A glutamate on one helix of the target, an MGMT family protein from Marinomonas, sits in unusually mixed company: the starting nanobody surrounds it with a tyrosine, an arginine and an aspartate. All structures and binding effects described here come from computation, and none has been measured in a laboratory.

Target sequence: MTNQAIDNFKSQVFLILNNVPRGECIAYGELAALAGFPNHARQVGAMMKNLPKDTNLPWHRVVNARKRISFPENTEGYLRQKEKLEQEGWVIIGTKLAMKTD

Starting nanobody, 116 residues: EVQLVESGGGQVETGGSLRLSCQASGSISNYFLMAWFRQRPGKEREFVATIFSNSDVTTYGSSVKGRFTISRDNAKSTVYLQMNSLKPEDTAVYYCYARRSLRDSWGQGTQVTVSS

The two are predicted to dock like this:
Amino acid sequence: MTNQAIDNFKSQVFLILNNVPRGECIAYGELAALAGFPNHARQVGAMMKNLPKDTNLPWHRVVNARKRISFPENTEGYLRQKEKLEQEGWVIIGTKLAMKTD
Amino acid sequence: EVQLVESGGGQVETGGSLRLSCQASGSISNYFLMAWFRQRPGKEREFVATIFSNSDVTTYGSSVKGRFTISRDNAKSTVYLQMNSLKPEDTAVYYCYARRSLRDSWGQGTQVTVSS
């Protein structure tokens, strides 16, 4: 992947993510595929990890392919993501997004 | 789960145009994302174009940008792909895709063949 392709990939990932609405979620692999580079879920994960703490991007709406929060339970990242998802109507059981209440 | 049926595929000469349609069995306004993918012979399925239901933002794969246009008509529950300036490398089965929450749906595909 060239430097130009990496920049294009990142721009597309952020564009798509910014358009995932409240109460929806998307998997790392889906986001990568829609940004034009299937099989790049780990690179999407790295992009989420490198976001500023005060970002307005809805990183909390990105989950793994098993519909789970990727942060280990009870870490700061897990608690932040769980809280944001619950505010959007998700029921979280352990790390699993189980159902929506609204 | 929505059912998606693609139509409009066929044979066309290089430089020609086709318009694909994707008819949904229910309202598409409930799906935050609709998209087209394609699978070229011997290749993996690849992204072509995306349209978001609430913002009308569109995105395109680099190989089709400027030649293809995705659009939708919510009243008809239909998503379109206008394909212009077609090339032989656009030959593929084209699939409609819809995404909502934890659910996705794929159409069965429509063949597009671009001859020289």
């Amino acid at each position: 992947m060239t430097n130009q392709a990496i920049d294009n990939f990142k721009s597309q990932v952020f564009l798509i993510l910014n358009n995932v609405p409240r109460g929806e979620c998307i998997a790392y692999g889906e986001l990568a595929a829609l940004a034009g580079f299937p099989n790049h879920a780990r690179q999407v994960g790295a992009m989420m990890k490198n976001l500023p703490k005060d970002t307005n991007l809805p990183w909390h709406r990105v989950v793994n392919a098993r519909k789970r929060i990727s942060f280990p339970e009870n870490t700061e990242g897990y608690l932040r993501q769980k809280e944001k998802l619950e505010q959007e109507g998700w029921v979280i059981i352990g790390t699993k997004l189980a159902m929506k209440t609204d | 789960e929505v059912q998606l049926v693609e139509s409009g595929g066929g044979q066309v000469e290089t430089g020609g145009s086709l318009r694909l349609s994707c008819q949904a069995s229910g309202s598409i306004s409930n799906y935050f994302l609709m998209a087209w993918f394609r699978q070229r012979p011997g290749k993996e399925r690849e992204f072509v174009a995306t349209i978001f239901s609430n913002s009308d933002v569109t995105t395109y794969g680099s190989s089709v940008k400027g030649r293809f246009t995705i659009s939708r008509d919510n009243a008809k529950s239909t998503v379109y792909l206008q394909m212009n300036s077609l090339k032989p490398e656009d030959t593929a089965v084209y699939y409609c895709y819809a995404r909502r929450s934890l659910r996705d749906s794929w159409g069965q595909g429509t063949q597009v063949t671009v001859s020289s």

Both chains are numbered sequentially, with no antibody numbering scheme, and every mutation is in the nanobody. That glutamate is target E30, approached by Y97, R99 and D104 of CDR3. Nanobody L33, F37 and F47 gather around target L34 on the same helix. CDR2 lies against target L15, I16 and N19, while CDR1 and CDR3 share the target loop running from V20 to A27. Each variant is compared with the current lead, initially the starting nanobody.

F32L+V57I+R99A is expected to reduce affinity sharply. In the lead, F32 of CDR1 covers target V20, P21 and E24, and V57 of CDR2 touches target L15 and N19. R99 forms a salt bridge with target E30 and a hydrogen bond to the backbone of C25, neither of which alanine's side chain can make. The variant has no reliable placement, so the loss cannot be assigned to one mutation.

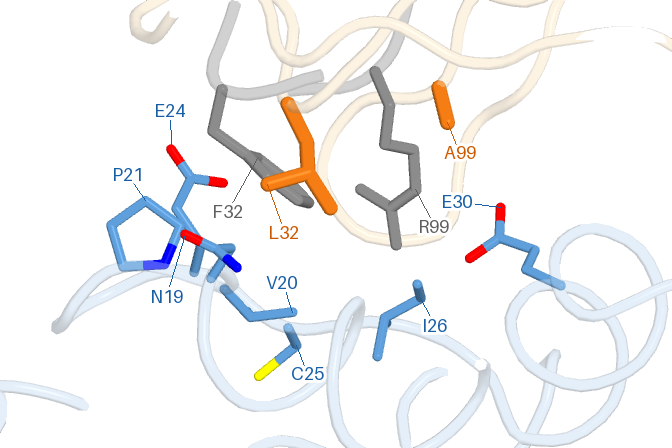
F32L and R99A near target P21, E24, C25 and E30, with old side chains gray, new ones orange and target residues blue. These views use one predicted model apiece and draw its polar contacts as dashes; the description keeps to bonds found in a majority of the models.

With F32T alone, predicted binding is reduced. Threonine keeps the contact with target P21 and hydrogen-bonds to E24, but no longer reaches V20. Nanobody F47 and R99 pick up contacts with target G36 and I26, yet these apparently do not make up for losing a broad nonpolar side chain.

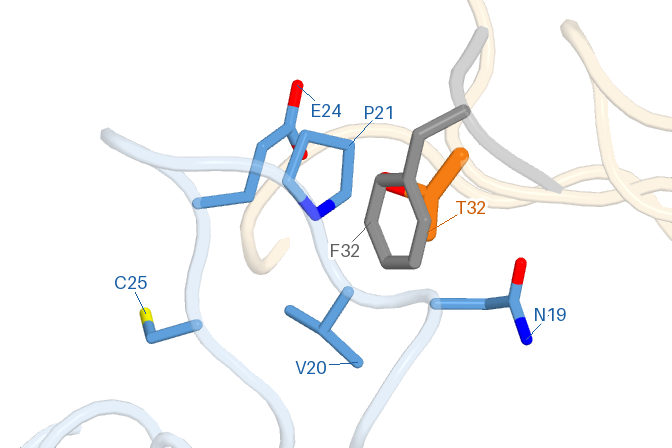
F32T beside target V20, P21 and E24.

F52D is much less likely to bind, by the model. The CDR2 phenylalanine rests on target I16 and N19, and with aspartate the nanobody finds no dependable pose. A short, charged group is probably a poor cover for isoleucine, since it must shed water without gaining a countercharge.

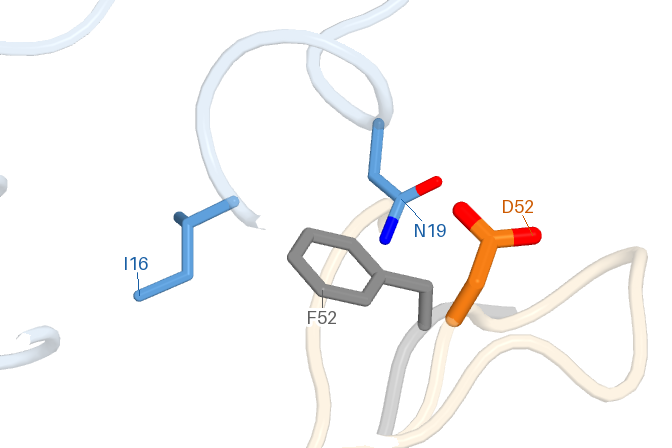
F52D with target I16 and N19.

T59E, also in CDR2, is predicted to be damaging. Both threonine and glutamate lie against target L15, so the contacts do not explain the result. A charge next to leucine may carry a cost.

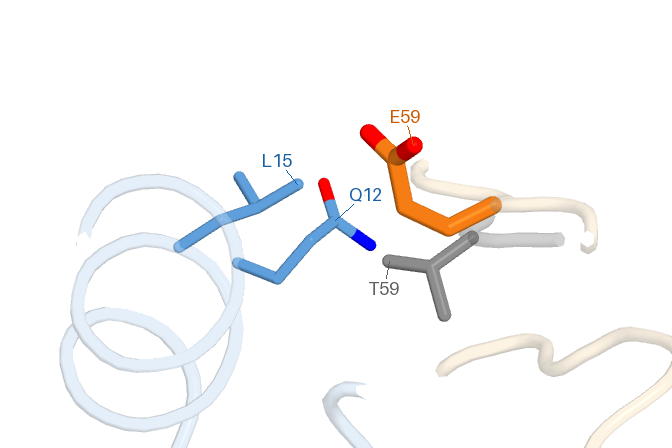
T59E near target Q12 and L15.

For N30S+N54R+S101L, predicted binding is improved, and this variant becomes the current lead. Neither S30 in CDR1 nor R54 in CDR2 holds a steady contact here. In CDR3, leucine at 101 gives up serine's side-chain hydrogen bond to target E24, but keeps the backbone one and still meets target W90. A larger nonpolar partner plausibly suits that tryptophan, although the three mutations are not tested separately.

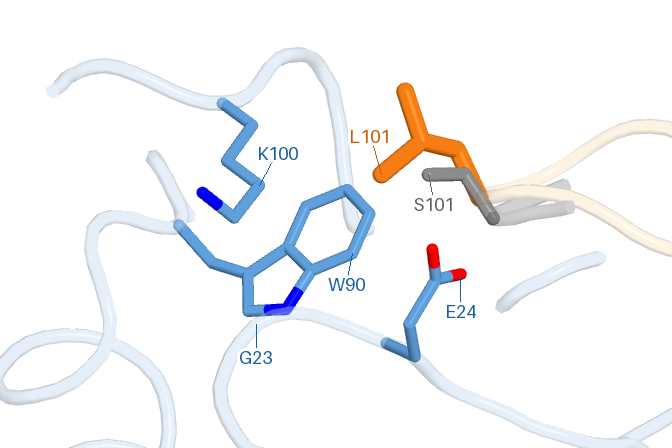
S101L among target G23, E24, W90 and K100.

L102N is expected to reduce affinity. This CDR3 leucine packs against target K67, W90 and L97. Asparagine touches target C25 and K67 but leaves the other two, and neighboring L101 also loses target W90. Although nanobody V57 gains target L15, a polar amide seems ill suited to this largely nonpolar patch.

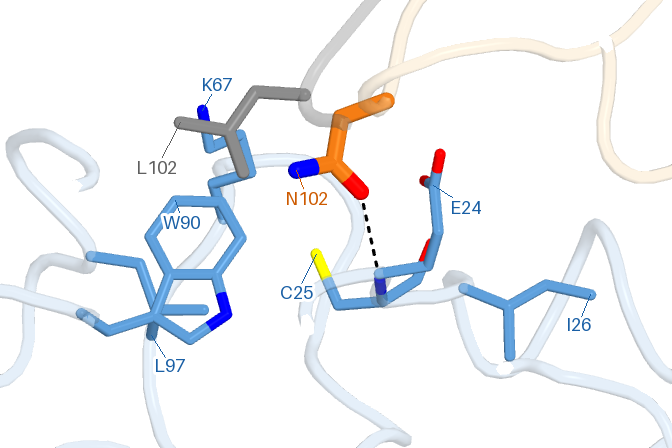
L102N with target C25, K67, W90 and L97.

The F52I variant is less likely to bind, by the model. Isoleucine retains target N19 but loses I16, and new contacts from nanobody T50 to target L34 and V57 to target L15 do not compensate. Taken with F52D, this suggests that the position needs the reach or flat face of the ring as well as nonpolar character.

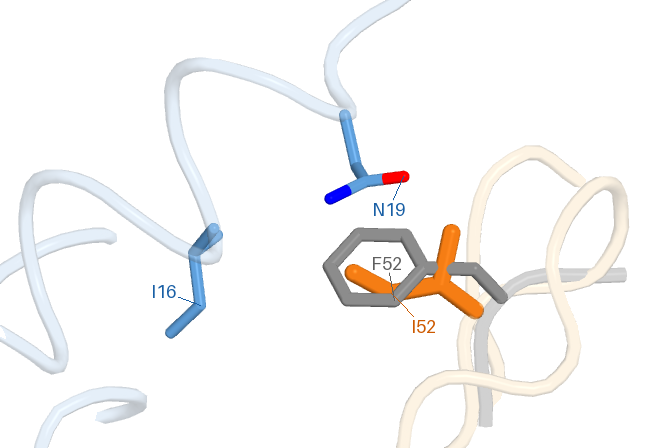
F52I against target I16 and N19.

F32Y+F52D+R99T is predicted to be severely damaging. It adds a hydroxyl to the ring over target V20 and P21, puts a charge at the position facing target I16, and removes the salt bridge to target E30. No trustworthy pose emerges. F52D has a comparably large effect alone, so little can be learned about the other two mutations.

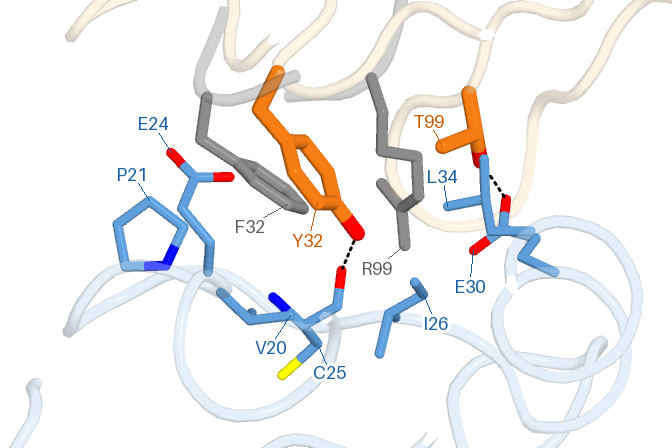
F32Y and R99T with target V20, P21, E24, C25 and E30.

F32T, now made in the lead carrying N30S+N54R+S101L, is expected to reduce affinity greatly. Threonine hydrogen-bonds to target E24 but packs on neither V20 nor P21. The link from nanobody framework E44 to target N39 also disappears, as does the contact between L101 and target W90. In both backgrounds, a hydrogen bond appears to be a poor exchange for covering the loop.

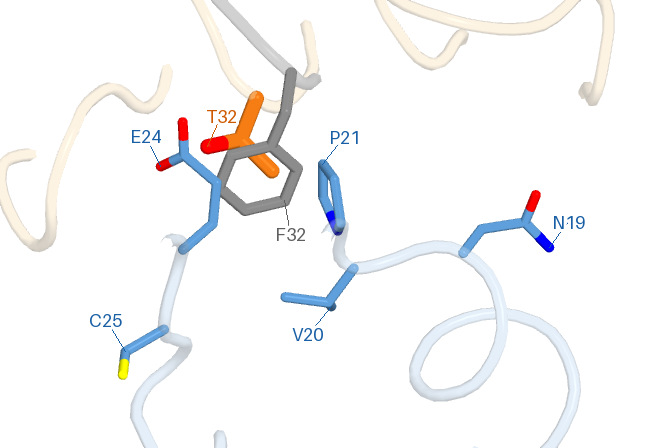
F32T alongside target V20, P21 and E24.

D104P is predicted to be advantageous and is carried forward. The CDR3 aspartate sits close to target E30, placing negative charges together. Proline packs against that glutamate instead, and nanobody Y97 gains a contact with target L34. Relief of repulsion is the likely reason, perhaps helped by proline stiffening the loop.

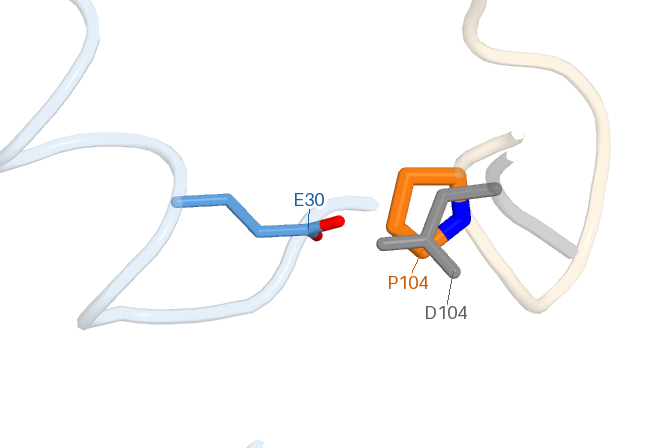
D104P next to target E30.

With S55Q+R99V+L102Y, predicted binding is greatly reduced. In the lead, S55 of CDR2 hydrogen-bonds to target N19, R99 pairs with target E30, and L102 lies on target K67, W90 and L97. The model cannot place the variant with confidence, leaving the contribution of each mutation unresolved.

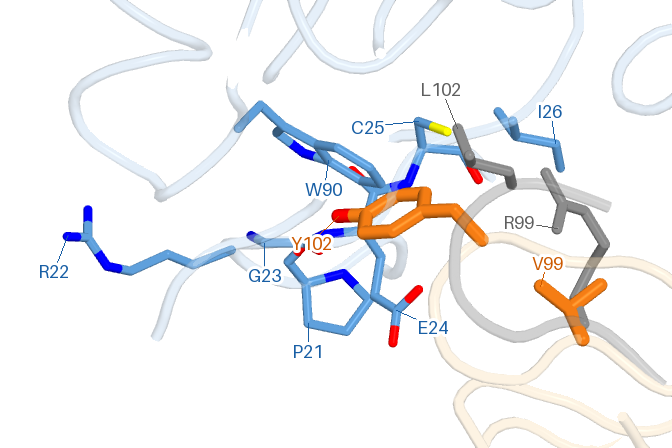
L102Y and R99V, with the variant laid onto the earlier design's pose, near target E24, C25, I26 and W90.

R99L is expected to enhance affinity, and it joins the current lead. The salt bridge to target E30 and the hydrogen bond to the C25 backbone both go, and leucine packs on target I26 instead. The surrounding contacts shift: nanobody V57 gains target N19, L101 packs on target E24, and L102 moves from target W90 toward C25. Nanobody Y97 and P104 ease away from target L34 and E30, respectively.

An exposed salt bridge often yields little once the cost of shedding water is paid, so nonpolar contact with I26 may be worth more. Alanine, threonine and valine at 99 appear only alongside other mutations, and their results do not show that arginine is needed.

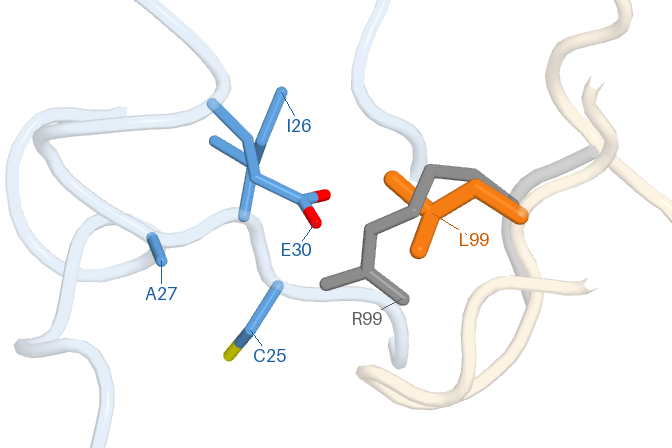
R99L with target C25, I26, A27 and E30.

L102Y on its own is far less likely to bind, by the model. Leucine now nestles among target C25, I26, V63 and K67. Tyrosine loses V63 but reaches target A27 and A65, hydrogen-bonding to the latter's backbone, and nanobody R103 no longer sits close to target K67. These contacts look favorable and do not account for the loss; the ring may simply be too bulky to seat well.

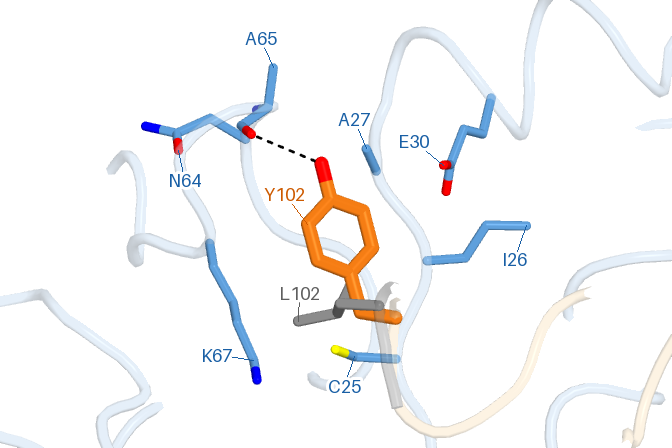
L102Y near target C25, I26, A27, A65 and K67.

F32M leaves predicted binding essentially unchanged, so the lead keeps phenylalanine. Methionine preserves the packing on target V20, P21 and E24 and also reaches I26. Set against threonine, it suggests that nonpolar bulk matters here more than aromaticity.

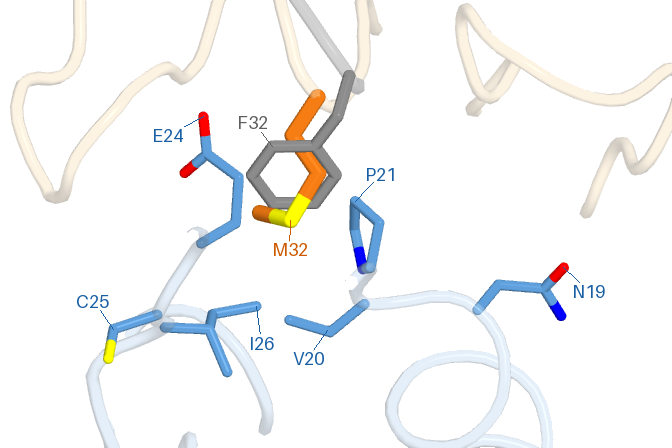
F32M over target V20, P21, E24 and I26.

S55T+R100Y+L101R is predicted to be damaging. Threonine keeps the hydrogen bond to target N19, and position 100 only grazes target E24 with either side chain. Arginine at 101 retains the backbone hydrogen bond and the contact with target W90, but loses leucine's packing on target E24 and K100. Nanobody Y97 also loses its hydrogen bond to target E30. A positive charge near K100 could contribute, though no mutation is isolated.

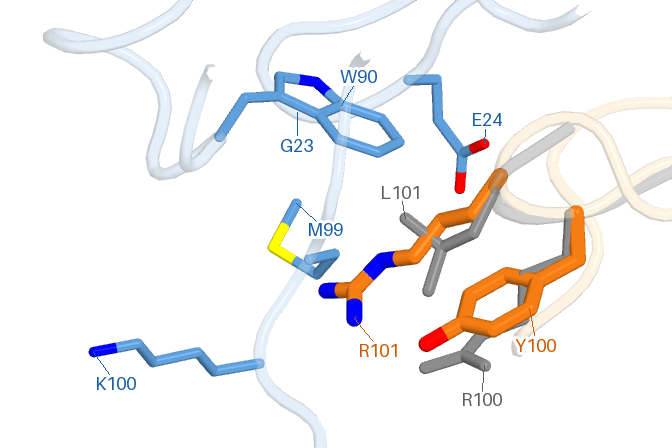
L101R and R100Y beside target E24, W90 and K100.

For Y97W+L102I+P104Q, predicted binding is reduced. Tryptophan packs on target E30 and L34 but lacks tyrosine's hydrogen bond to E30. Isoleucine trades target I26 and V63 for W90 and L97, while glutamine, like proline, hardly reaches target E30. Nanobody T50 gains target L34 as L33 loses it. The missing hydrogen bond and the altered packing are both plausible causes.

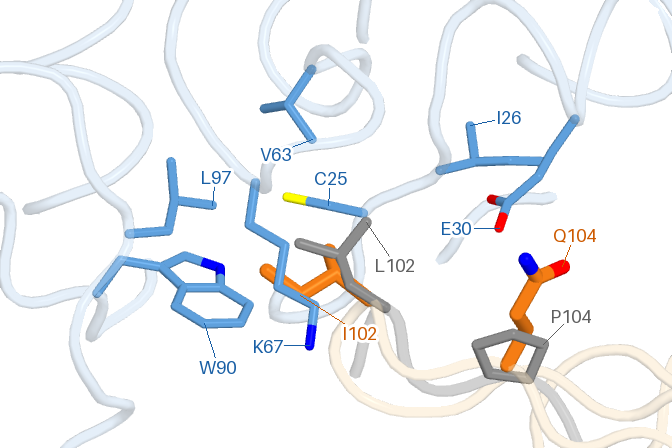
L102I and P104Q with target I26, E30, V63, W90 and L97.

L102A is predicted to be tolerated, with no clear gain, and the lead stays as it is. Alanine loses target V63 but keeps C25, I26 and K67, and a backbone-to-backbone hydrogen bond forms with C25. Nanobody F37 gains target A33 and Y97 packs on target E30 and L34, while V57 loses target N19. A small side chain may let the loop settle closer, offsetting the lost bulk.

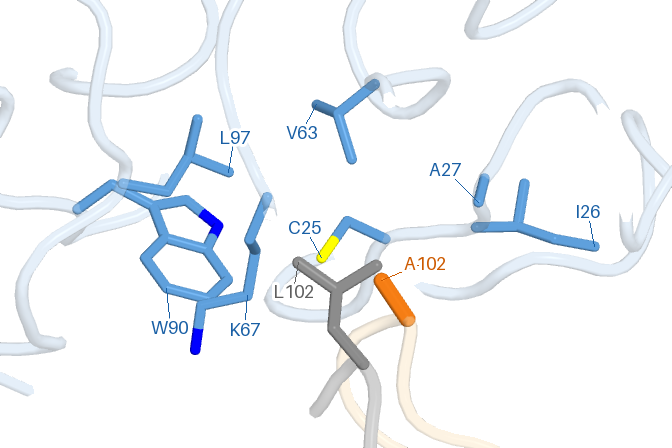
L102A among target C25, I26, V63 and K67.

L33D is expected to reduce affinity severely. The CDR1 leucine belongs to the nonpolar cluster around target L34. With aspartate, the nanobody adopts a different pose, in which the new residue touches target L15 and hydrogen-bonds to N18 and N19. The original arrangement probably cannot accommodate a charge against L34.

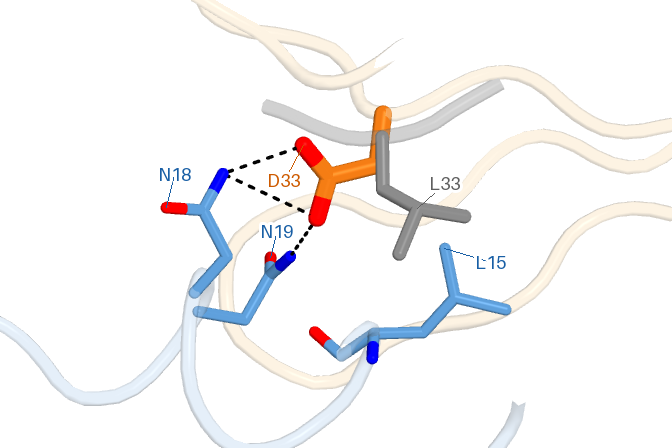
L33D with target L15, N18 and N19, the old binder laid onto the new pose.

With R103L, predicted binding is about the same, and the mutation is not kept. The CDR3 arginine lies near the like charge of target K67, which leucine only brushes. Unlike D104P, this removal of a charge brings no benefit, perhaps because long, flexible side chains can avoid each other.

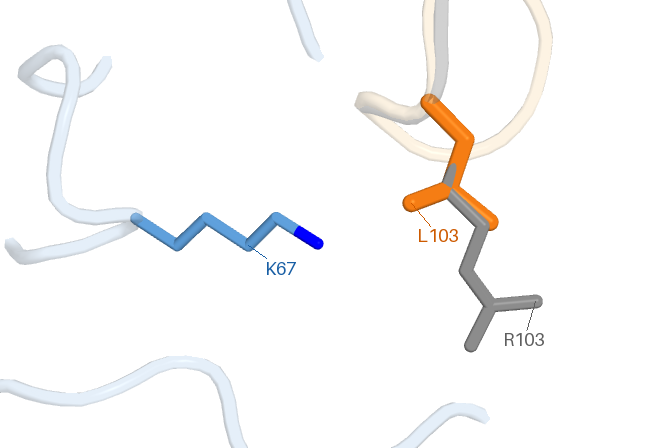
R103L near target K67.

The best design overall carries N30S+N54R+R99L+S101L+D104P. By the model it is far more likely to bind than the starting nanobody, and its interface is predicted with confidence.

Final sequence: EVQLVESGGGQVETGGSLRLSCQASGSISSYFLMAWFRQRPGKEREFVATIFSRSDVTTYGSSVKGRFTISRDNAKSTVYLQMNSLKPEDTAVYYCYALRLLRPSWGQGTQVTVSS

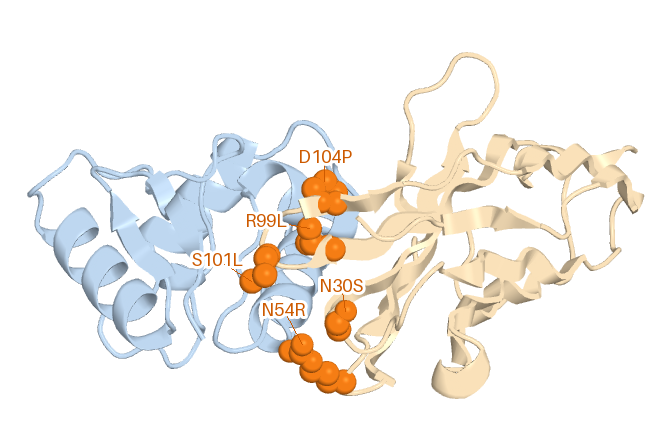
The whole final complex, with the target pale blue, the nanobody pale orange and side chains that differ from the start as orange spheres.

The predictions favor nonpolar cover across this site. Target L34 takes nanobody L33, F37 and F47, and target I16 is best served by phenylalanine at 52. Target V20 and P21 want a large nonpolar residue at 32, either phenylalanine or methionine. In CDR3, leucine at 99 is favored against target I26, leucine at 101 fits beside target W90, and 102 accepts leucine or alanine near target C25 and K67.

The favored design also keeps hydrogen bonds from nanobody E44, S55, Y97 and the backbone of L101 to target N39, N19, E30 and E24, respectively, though none is tested alone. Near target E30, neutral proline at 104 is preferred to aspartate, and the salt bridge from 99 is dispensable. The predictions argue against acidic residues at 33, 52 and 59, threonine at 32, isoleucine at 52, and asparagine or tyrosine at 102, even where the mutation brings a new hydrogen bond.